# Reading a nanobody interface on an FMN reductase-like protein

The target was an NADPH-dependent FMN reductase-like domain-containing protein from Actinomycetes. Its binding site spanned a helical face, a neighbouring strand and nearby loops.

Target sequence: MSRIVVISGGLGSPSSTRVLSDDIVARLRDALALKGEDLDAQIVELRELAHPITDAMLTGFPTGDLARVVEDVAEADALVVVSPTFSASISELVKSFFDILEPGTVTGKPVLLAATGGTERHSLMIDFAMRPLFSYLGALPVRTGVFAATSDFGGAGAVSLEGRVAQAADELADAMVGAPRKAKDDDFVDFATLLRR

Starting nanobody, 119 residues: QLQLVESGGGLVQPGGSLRLSCEASGFTLSDYNTYWYRQAPGKQRELVAFITTDGDIDYADSVKGRFTISRDNAKNTVYLQMNSLRPEDTAIYYCVTSVGEGWRVTIYWGKGTPVTVSS

Predicted starting complex, target first:
Amino acid sequence: MSRIVVISGGLGSPSSTRVLSDDIVARLRDALALKGEDLDAQIVELRELAHPITDAMLTGFPTGDLARVVEDVAEADALVVVSPTFSASISELVKSFFDILEPGTVTGKPVLLAATGGTERHSLMIDFAMRPLFSYLGALPVRTGVFAATSDFGGAGAVSLEGRVAQAADELADAMVGAPRKAKDDDFVDFATLLRR
Amino acid sequence: QLQLVESGGGLVQPGGSLRLSCEASGFTLSDYNTYWYRQAPGKQRELVAFITTDGDIDYADSVKGRFTISRDNAKNTVYLQMNSLRPEDTAIYYCVTSVGEGWRVTIYWGKGTPVTVSS
């Protein structure tokens, strides 16, 4: 059983961010099934935690449902982060959620980065805003990021989006199955043991 | 108990039509996005069509112009009208919705309804 947490950062009740996050989960489930793994996906509608996130930024400490979500992020085998594009960058809410995490919470964790926006011109937001943040946090973004423009939902872009979602999901599934989990005692050999060998 | 029940699948000849229905119980479909997925034998599932709460609709290119998604709020039901059916449309069709209860989102899948397009 592989566990993921999906951070869906859309602000509208109906949002293209939710369409994208739902499809990523569906594709990841299929990719993991081909590897003999079941998927336990927790999707988090981050806008419903906006006030607790702001409180945690001021107090330094998440509580209640937000603390549960933070724990689930720390325990997950991988993350999916889907952000709308605001002012050509990551959503402030998504950024704030990751800012309140304790250092090391997502270190070594595979992550699929995705974004939505009104125009294809913002497709570089993943590479210029999201990847630097998650690299700073020590996460391991998969190579393929997924950007969905509004036009991708209304025409020929839907097929191209499906291909990129499938590719990113395959990469995440490979990283989840093939990547070492957090270092275990049997994968770690202390210096004294090495000297005796 | 939140449930989605698909119906309307069956055997049909190429060029024929079917209307799939997805009826929800335990929640209001129009509050959430609804998706049709299909899975052909030996293939991964693919997104076929969706309708958002705002009524935004899109289709996979392979079905655009032949399939129409619609919603009847009075019946708490989403439909997929499938016209000009082809053998490559043969699949199990799944109704899917993403239900939010506060911050927690749960994806509900129907059991699927099989569609076979064969002469």

All structures and binding effects here were model predictions, and experiments might show something different. Numbering is sequential along each chain, with no antibody scheme, and residues belong to the binder unless assigned to the target. Each design was built from and compared with the incumbent, the best design up to that point.

## CDR3 along the helix, with a CDR2 position

With G100S installed, the nanobody was predicted to be a better binder and became the incumbent. Gly100 in CDR3 had made no steady contact, whereas serine hydrogen-bonded to target Arg18. That bond apparently outweighed a few lost contacts with the target loop around Phe153.

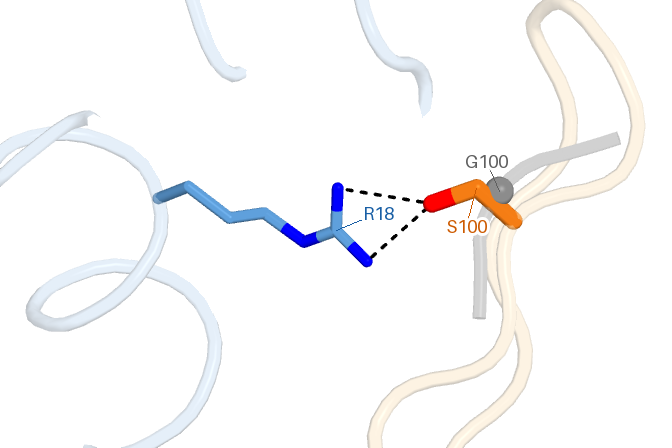
G100S beside target Arg18, with the old side chain gray, the new one orange and target residues blue. These views use one predicted model apiece and draw its polar contacts as dashes; the text goes by what most predictions agree on, which may be fewer bonds.

Predicted affinity improved after D58G and I107L, and both were carried forward. Position 58 in CDR2 gave up its contacts with target Gly155 and Ala156, while Leu107 lay against target Asp22, Val25 and Ile43, as isoleucine had. Either shedding a charge or reshaping the hydrophobic side chain could have helped.

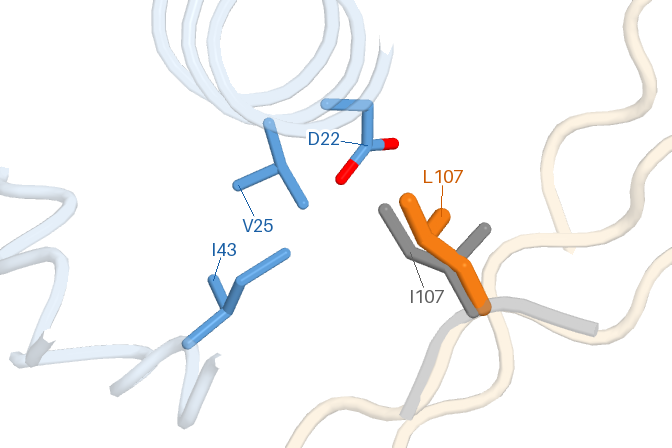
I107L beside target Asp22, Val25 and Ile43.

After L107F, modelled binding fell sharply, so leucine stayed. Phenylalanine met the same three target residues, but Thr52 and Asp54 came away from target Pro14, and Trp103 from target Gln42. The ring may have been too bulky to fit without disturbing other contacts.

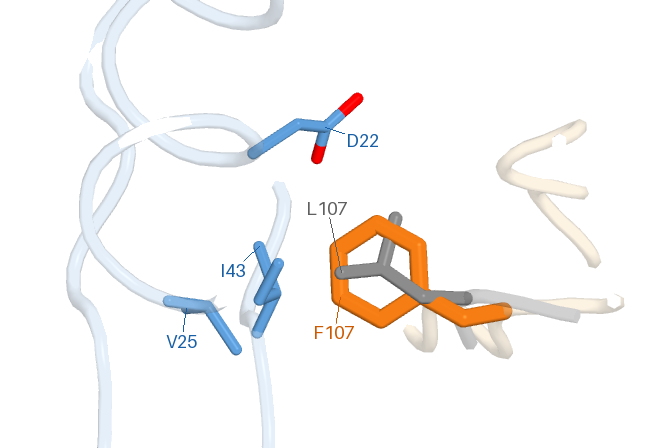
L107F beside target Asp22, Val25 and Ile43.

## CDR3 at the target's strand

With R104Y in place, the design was predicted to be far inferior. Tyrosine still touched target Gln42 and removed a positive charge near target Arg68, but it lost arginine's hydrogen bond to Gln42. That bond may have helped seat the binder, since contacts with target Pro14 also disappeared.

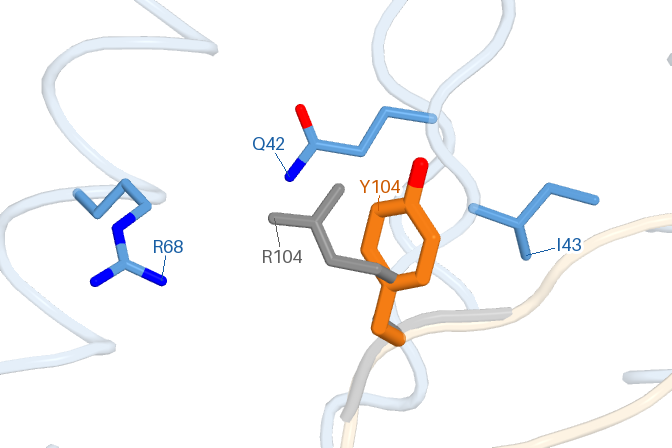
R104Y among target Gln42, Ile43 and Arg68.

Computed affinity dropped after W103F and V105I. Trp103 had rested against target Gln42, Val44, Leu49, Asp65 and Val69, hydrogen-bonding to Asp65. Phenylalanine, which has no ring NH, lost that bond and the contacts with target Gln42 and Val44. Ile105 kept valine's contacts with target Arg18 and Ile43 and added Glu45. Neither substitution could be blamed alone.

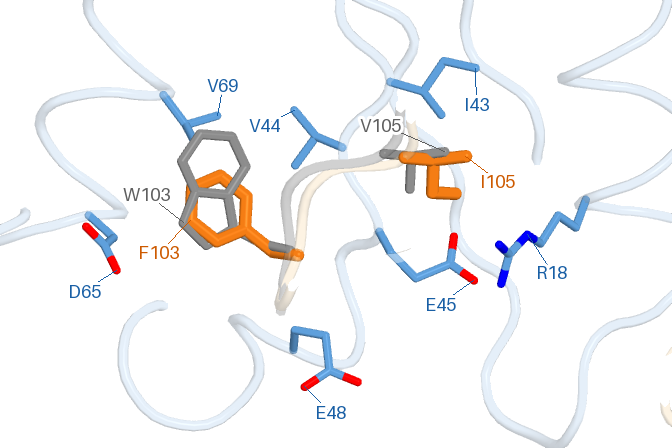
W103F and V105I near target Arg18, Ile43, Glu45, Asp65 and Val69.

Modelled binding was much weaker after T52P, W103T and L107I. Pro52 still touched target Pro14, but the small Thr103 left the hydrophobic patch, and its backbone paired with target Ile43 instead of Glu45. The whole binder shifted, and Ile107 retained only target Val25. Losing the large ring plausibly let CDR3 slide along the strand, though that change was not isolated.

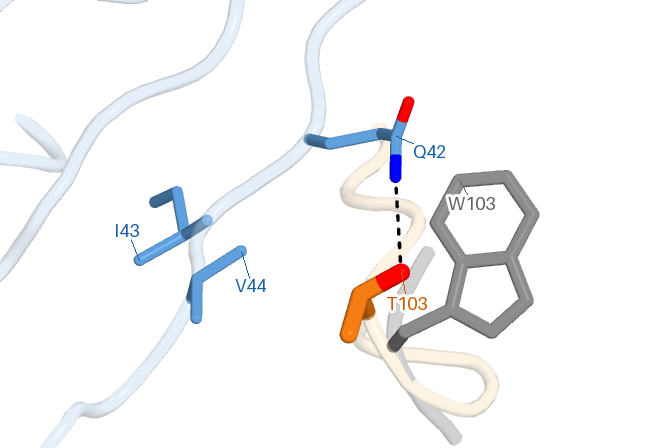
W103T near target Gln42, Ile43 and Val44, with the old binder laid onto the new pose.

## The flanking loops and the central helix

Carrying G58Y and S100G, the nanobody was expected to be a poorer binder. Tyr58 reached target Phe153, but Gly100 gave up the hydrogen bond to target Arg18. This agreed with the earlier benefit of serine, although tyrosine may have had a cost too.

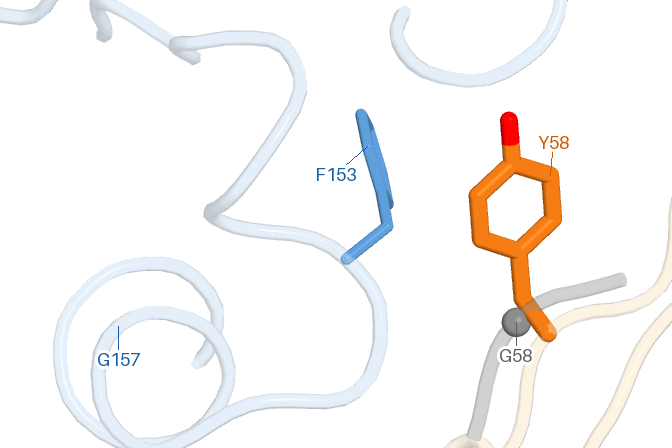
G58Y beside target Phe153 and Gly157.

Predicted affinity fell steeply after D54F. In CDR2, Asp54 had leaned on target Pro14, and phenylalanine touched both that proline and target Ser13. The contacts did not explain the loss, though a large hydrophobic ring may be a poor match for this loop.

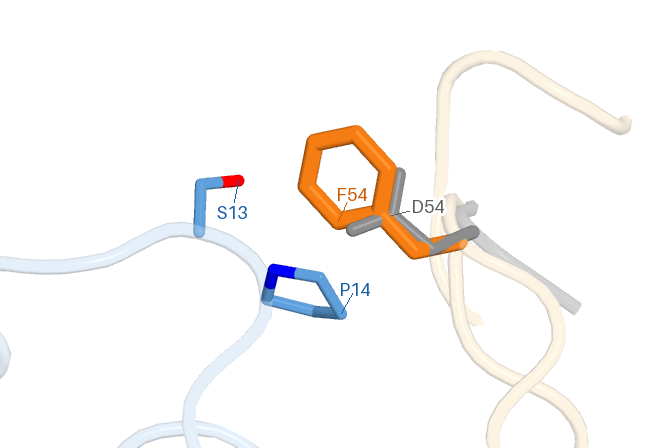
D54F beside target Ser13 and Pro14.

After Y35I and W103R, computed binding was greatly reduced. Ile35 in CDR1 lacked the hydroxyl that had bonded to target Asp22. Arg103 formed a salt bridge with target Asp65 but lost target Leu49, and its backbone partner on the strand moved from Glu45 to Ile43. The new charge pair apparently could not offset the combined losses.

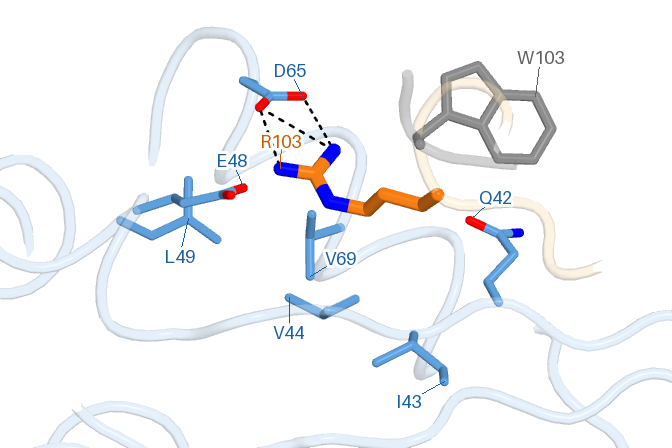
W103R near target Ile43, Val44, Leu49, Asp65 and Val69, with the old binder laid onto the new pose.

With V99E installed, the binder was predicted to be much worse. Both side chains only grazed target Arg18, but neighbouring Ser100 lost its hydrogen bond to that arginine. Glutamate formed no salt bridge, and it may have unsettled a loop shape that valine supported.

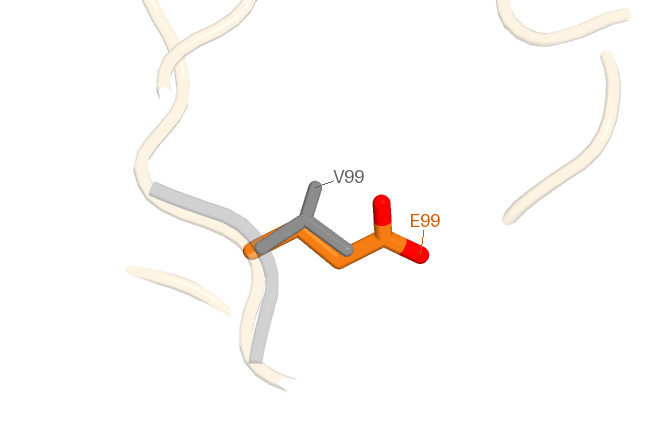
V99E, with no target residue close enough to be drawn.

Predicted affinity rose after N33I, T53N and S100Q, making this design the incumbent. Ile33 in CDR1 settled against target Pro14, which asparagine had only brushed, while position 53 remained at the fringe. The longer Gln100 kept the hydrogen bond to target Arg18 and also reached target Glu45. Either new contact could have contributed.

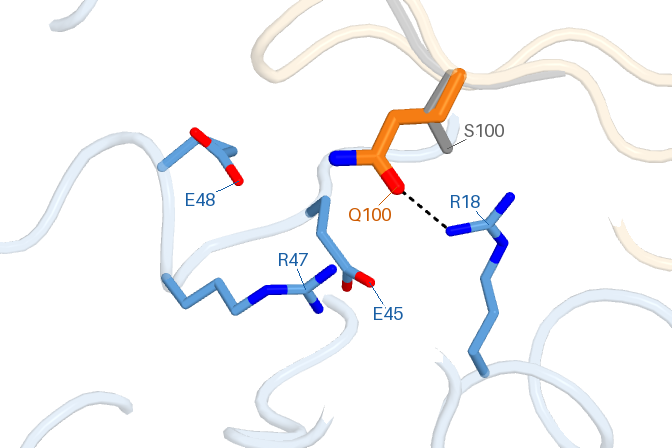
S100Q among target Arg18, Glu45, Arg47 and Glu48.

Modelled binding dropped heavily after Y35H, Y59Q and S98H, and the binder could not be placed reliably. In the incumbent, Tyr59 had been peripheral, but Tyr35 and Ser98 had both hydrogen-bonded to target Asp22, and Ser98 to target Arg18 as well. Histidines may have been unable to reproduce that compact hydroxyl network.

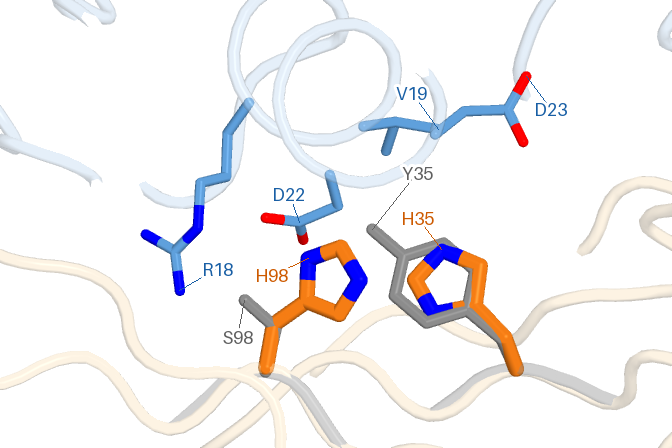
S98H and Y35H near target Arg18, Val19, Asp22 and Asp23, with the variant laid onto the earlier design's pose.

## CDR3's hydrophobic contacts and the CDR2 rim

With W103Y alone, the design was predicted to be an equivalent binder, and the incumbent kept tryptophan. Tyrosine lost the hydrogen bond to target Asp65 but still covered target Val44, Leu49 and Val69 and held the backbone pairing with Glu45. Aromatic coverage therefore seemed more important than the side-chain bond, although a new bond from Gln100 to target Glu48 may have compensated.

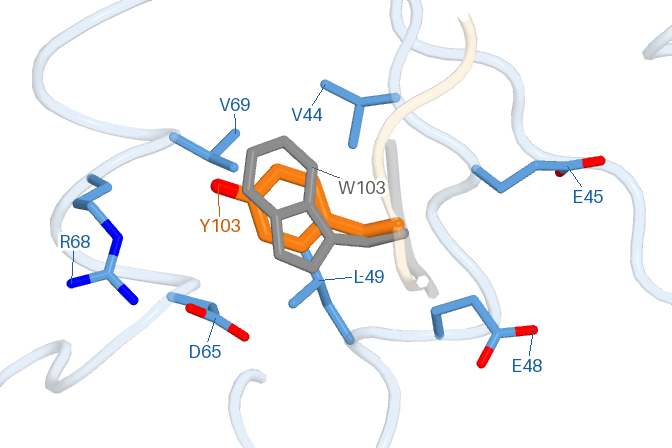
W103Y among target Val44, Glu45, Leu49, Asp65 and Val69.

Computed affinity was far lower after W103M and V105W. Methionine lost target Val44 and the hydrogen bonds to target Glu45 and Asp65. Trp105 stayed paired with target Ile43 and lay against target Arg18, which lost its bonds to Gln100 and the Ser98 backbone. Poorer anchoring at 103, crowding at 105, or both could have been responsible.

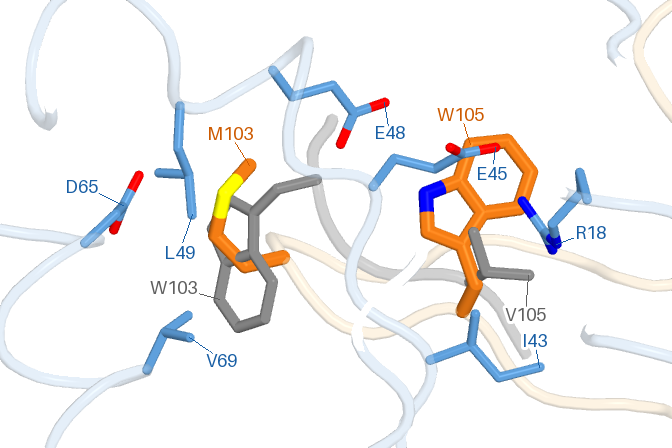
W103M and V105W near target Arg18, Ile43, Glu45, Leu49, Asp65 and Val69.

After D54T and L107R, predicted binding weakened greatly. Thr54 scarcely reached target Pro14. Arg107 stayed beside target Asp22 without forming a salt bridge and lost target Val25 and Ile43, a nonpolar surface unlikely to welcome a charge.

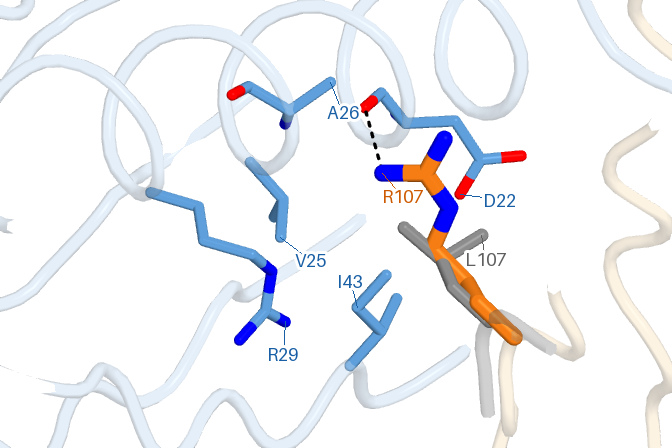
L107R near target Asp22, Val25, Ala26, Arg29 and Ile43.

With S98K, W103Y and L107K installed, the nanobody was expected to be far inferior, and no dependable binding arrangement emerged. Since W103Y alone had been tolerated, suspicion fell on the lysines. One replaced a small hydrogen-bonding residue beside the target's positive Arg18, and the other put a charge where leucine had covered target Val25 and Ile43.

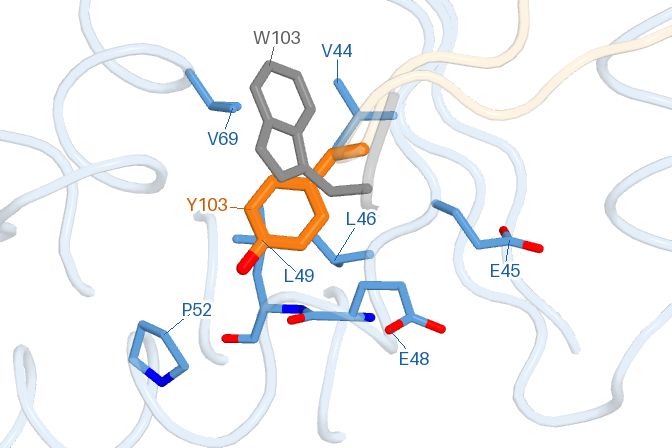
W103Y near target Val44, Glu45, Leu49 and Val69, with the variant laid onto the earlier design's pose.

Predicted affinity was essentially unchanged after D54T alone, and the incumbent stayed. Threonine rested against target Pro14 as aspartate had, so the negative charge seemed dispensable. This also pointed to L107R as the likely source of the loss when the two were combined.

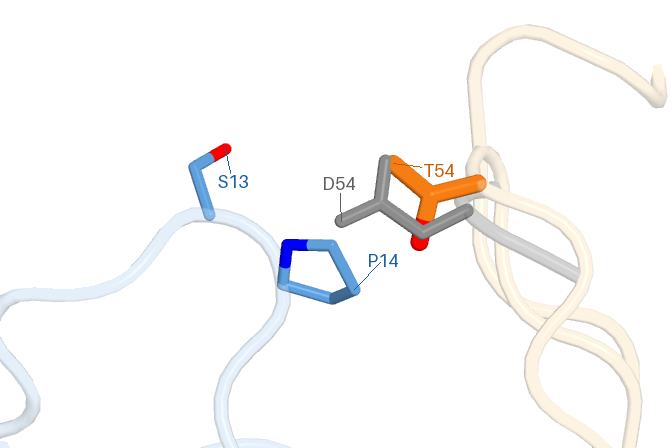
D54T beside target Ser13 and Pro14.

## The whole interface

The best design overall carried N33I, T53N, D58G, G100Q and I107L relative to the start. It was predicted to bind far better than the starting nanobody, and its interface was modelled with confidence.

Final sequence: QLQLVESGGGLVQPGGSLRLSCEASGFTLSDYITYWYRQAPGKQRELVAFITNDGDIGYADSVKGRFTISRDNAKNTVYLQMNSLRPEDTAIYYCVTSVQEGWRVTLYWGKGTPVTVSS

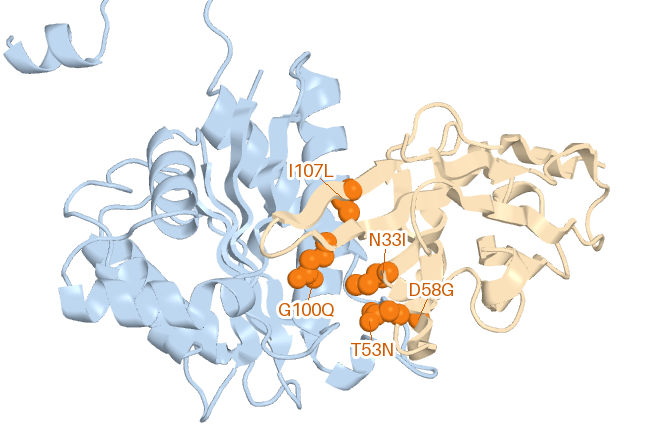
The final complex, with the target pale blue, the binder pale orange and side chains that differ from the start as orange spheres.

Against this target, the predictions favored a CDR3 paired with the strand, with the backbones of positions 103 and 105 bonded to target Glu45 and Ile43. They preferred tryptophan or tyrosine at 103 and leucine at 107 for the hydrophobic patches, with valine retained at 105 and Arg104 bonding to target Gln42.

On the helix, they favored neutral hydrogen-bonding side chains: Tyr35 and Ser98 at target Asp22, and Ser98 and Gln100 at target Arg18. Ile33 and a modest polar residue at 54 met target Pro14. Tyr37, Arg45, Phe50 and Trp109 added further contacts but were never varied.

The predictions argued against phenylalanine at 54 or 107, tyrosine at 104, glutamate at 99 and a positive charge at 107. Designs with a nonaromatic residue at 103 or a larger one at 98 also fared badly in the models, though those substitutions always came with others.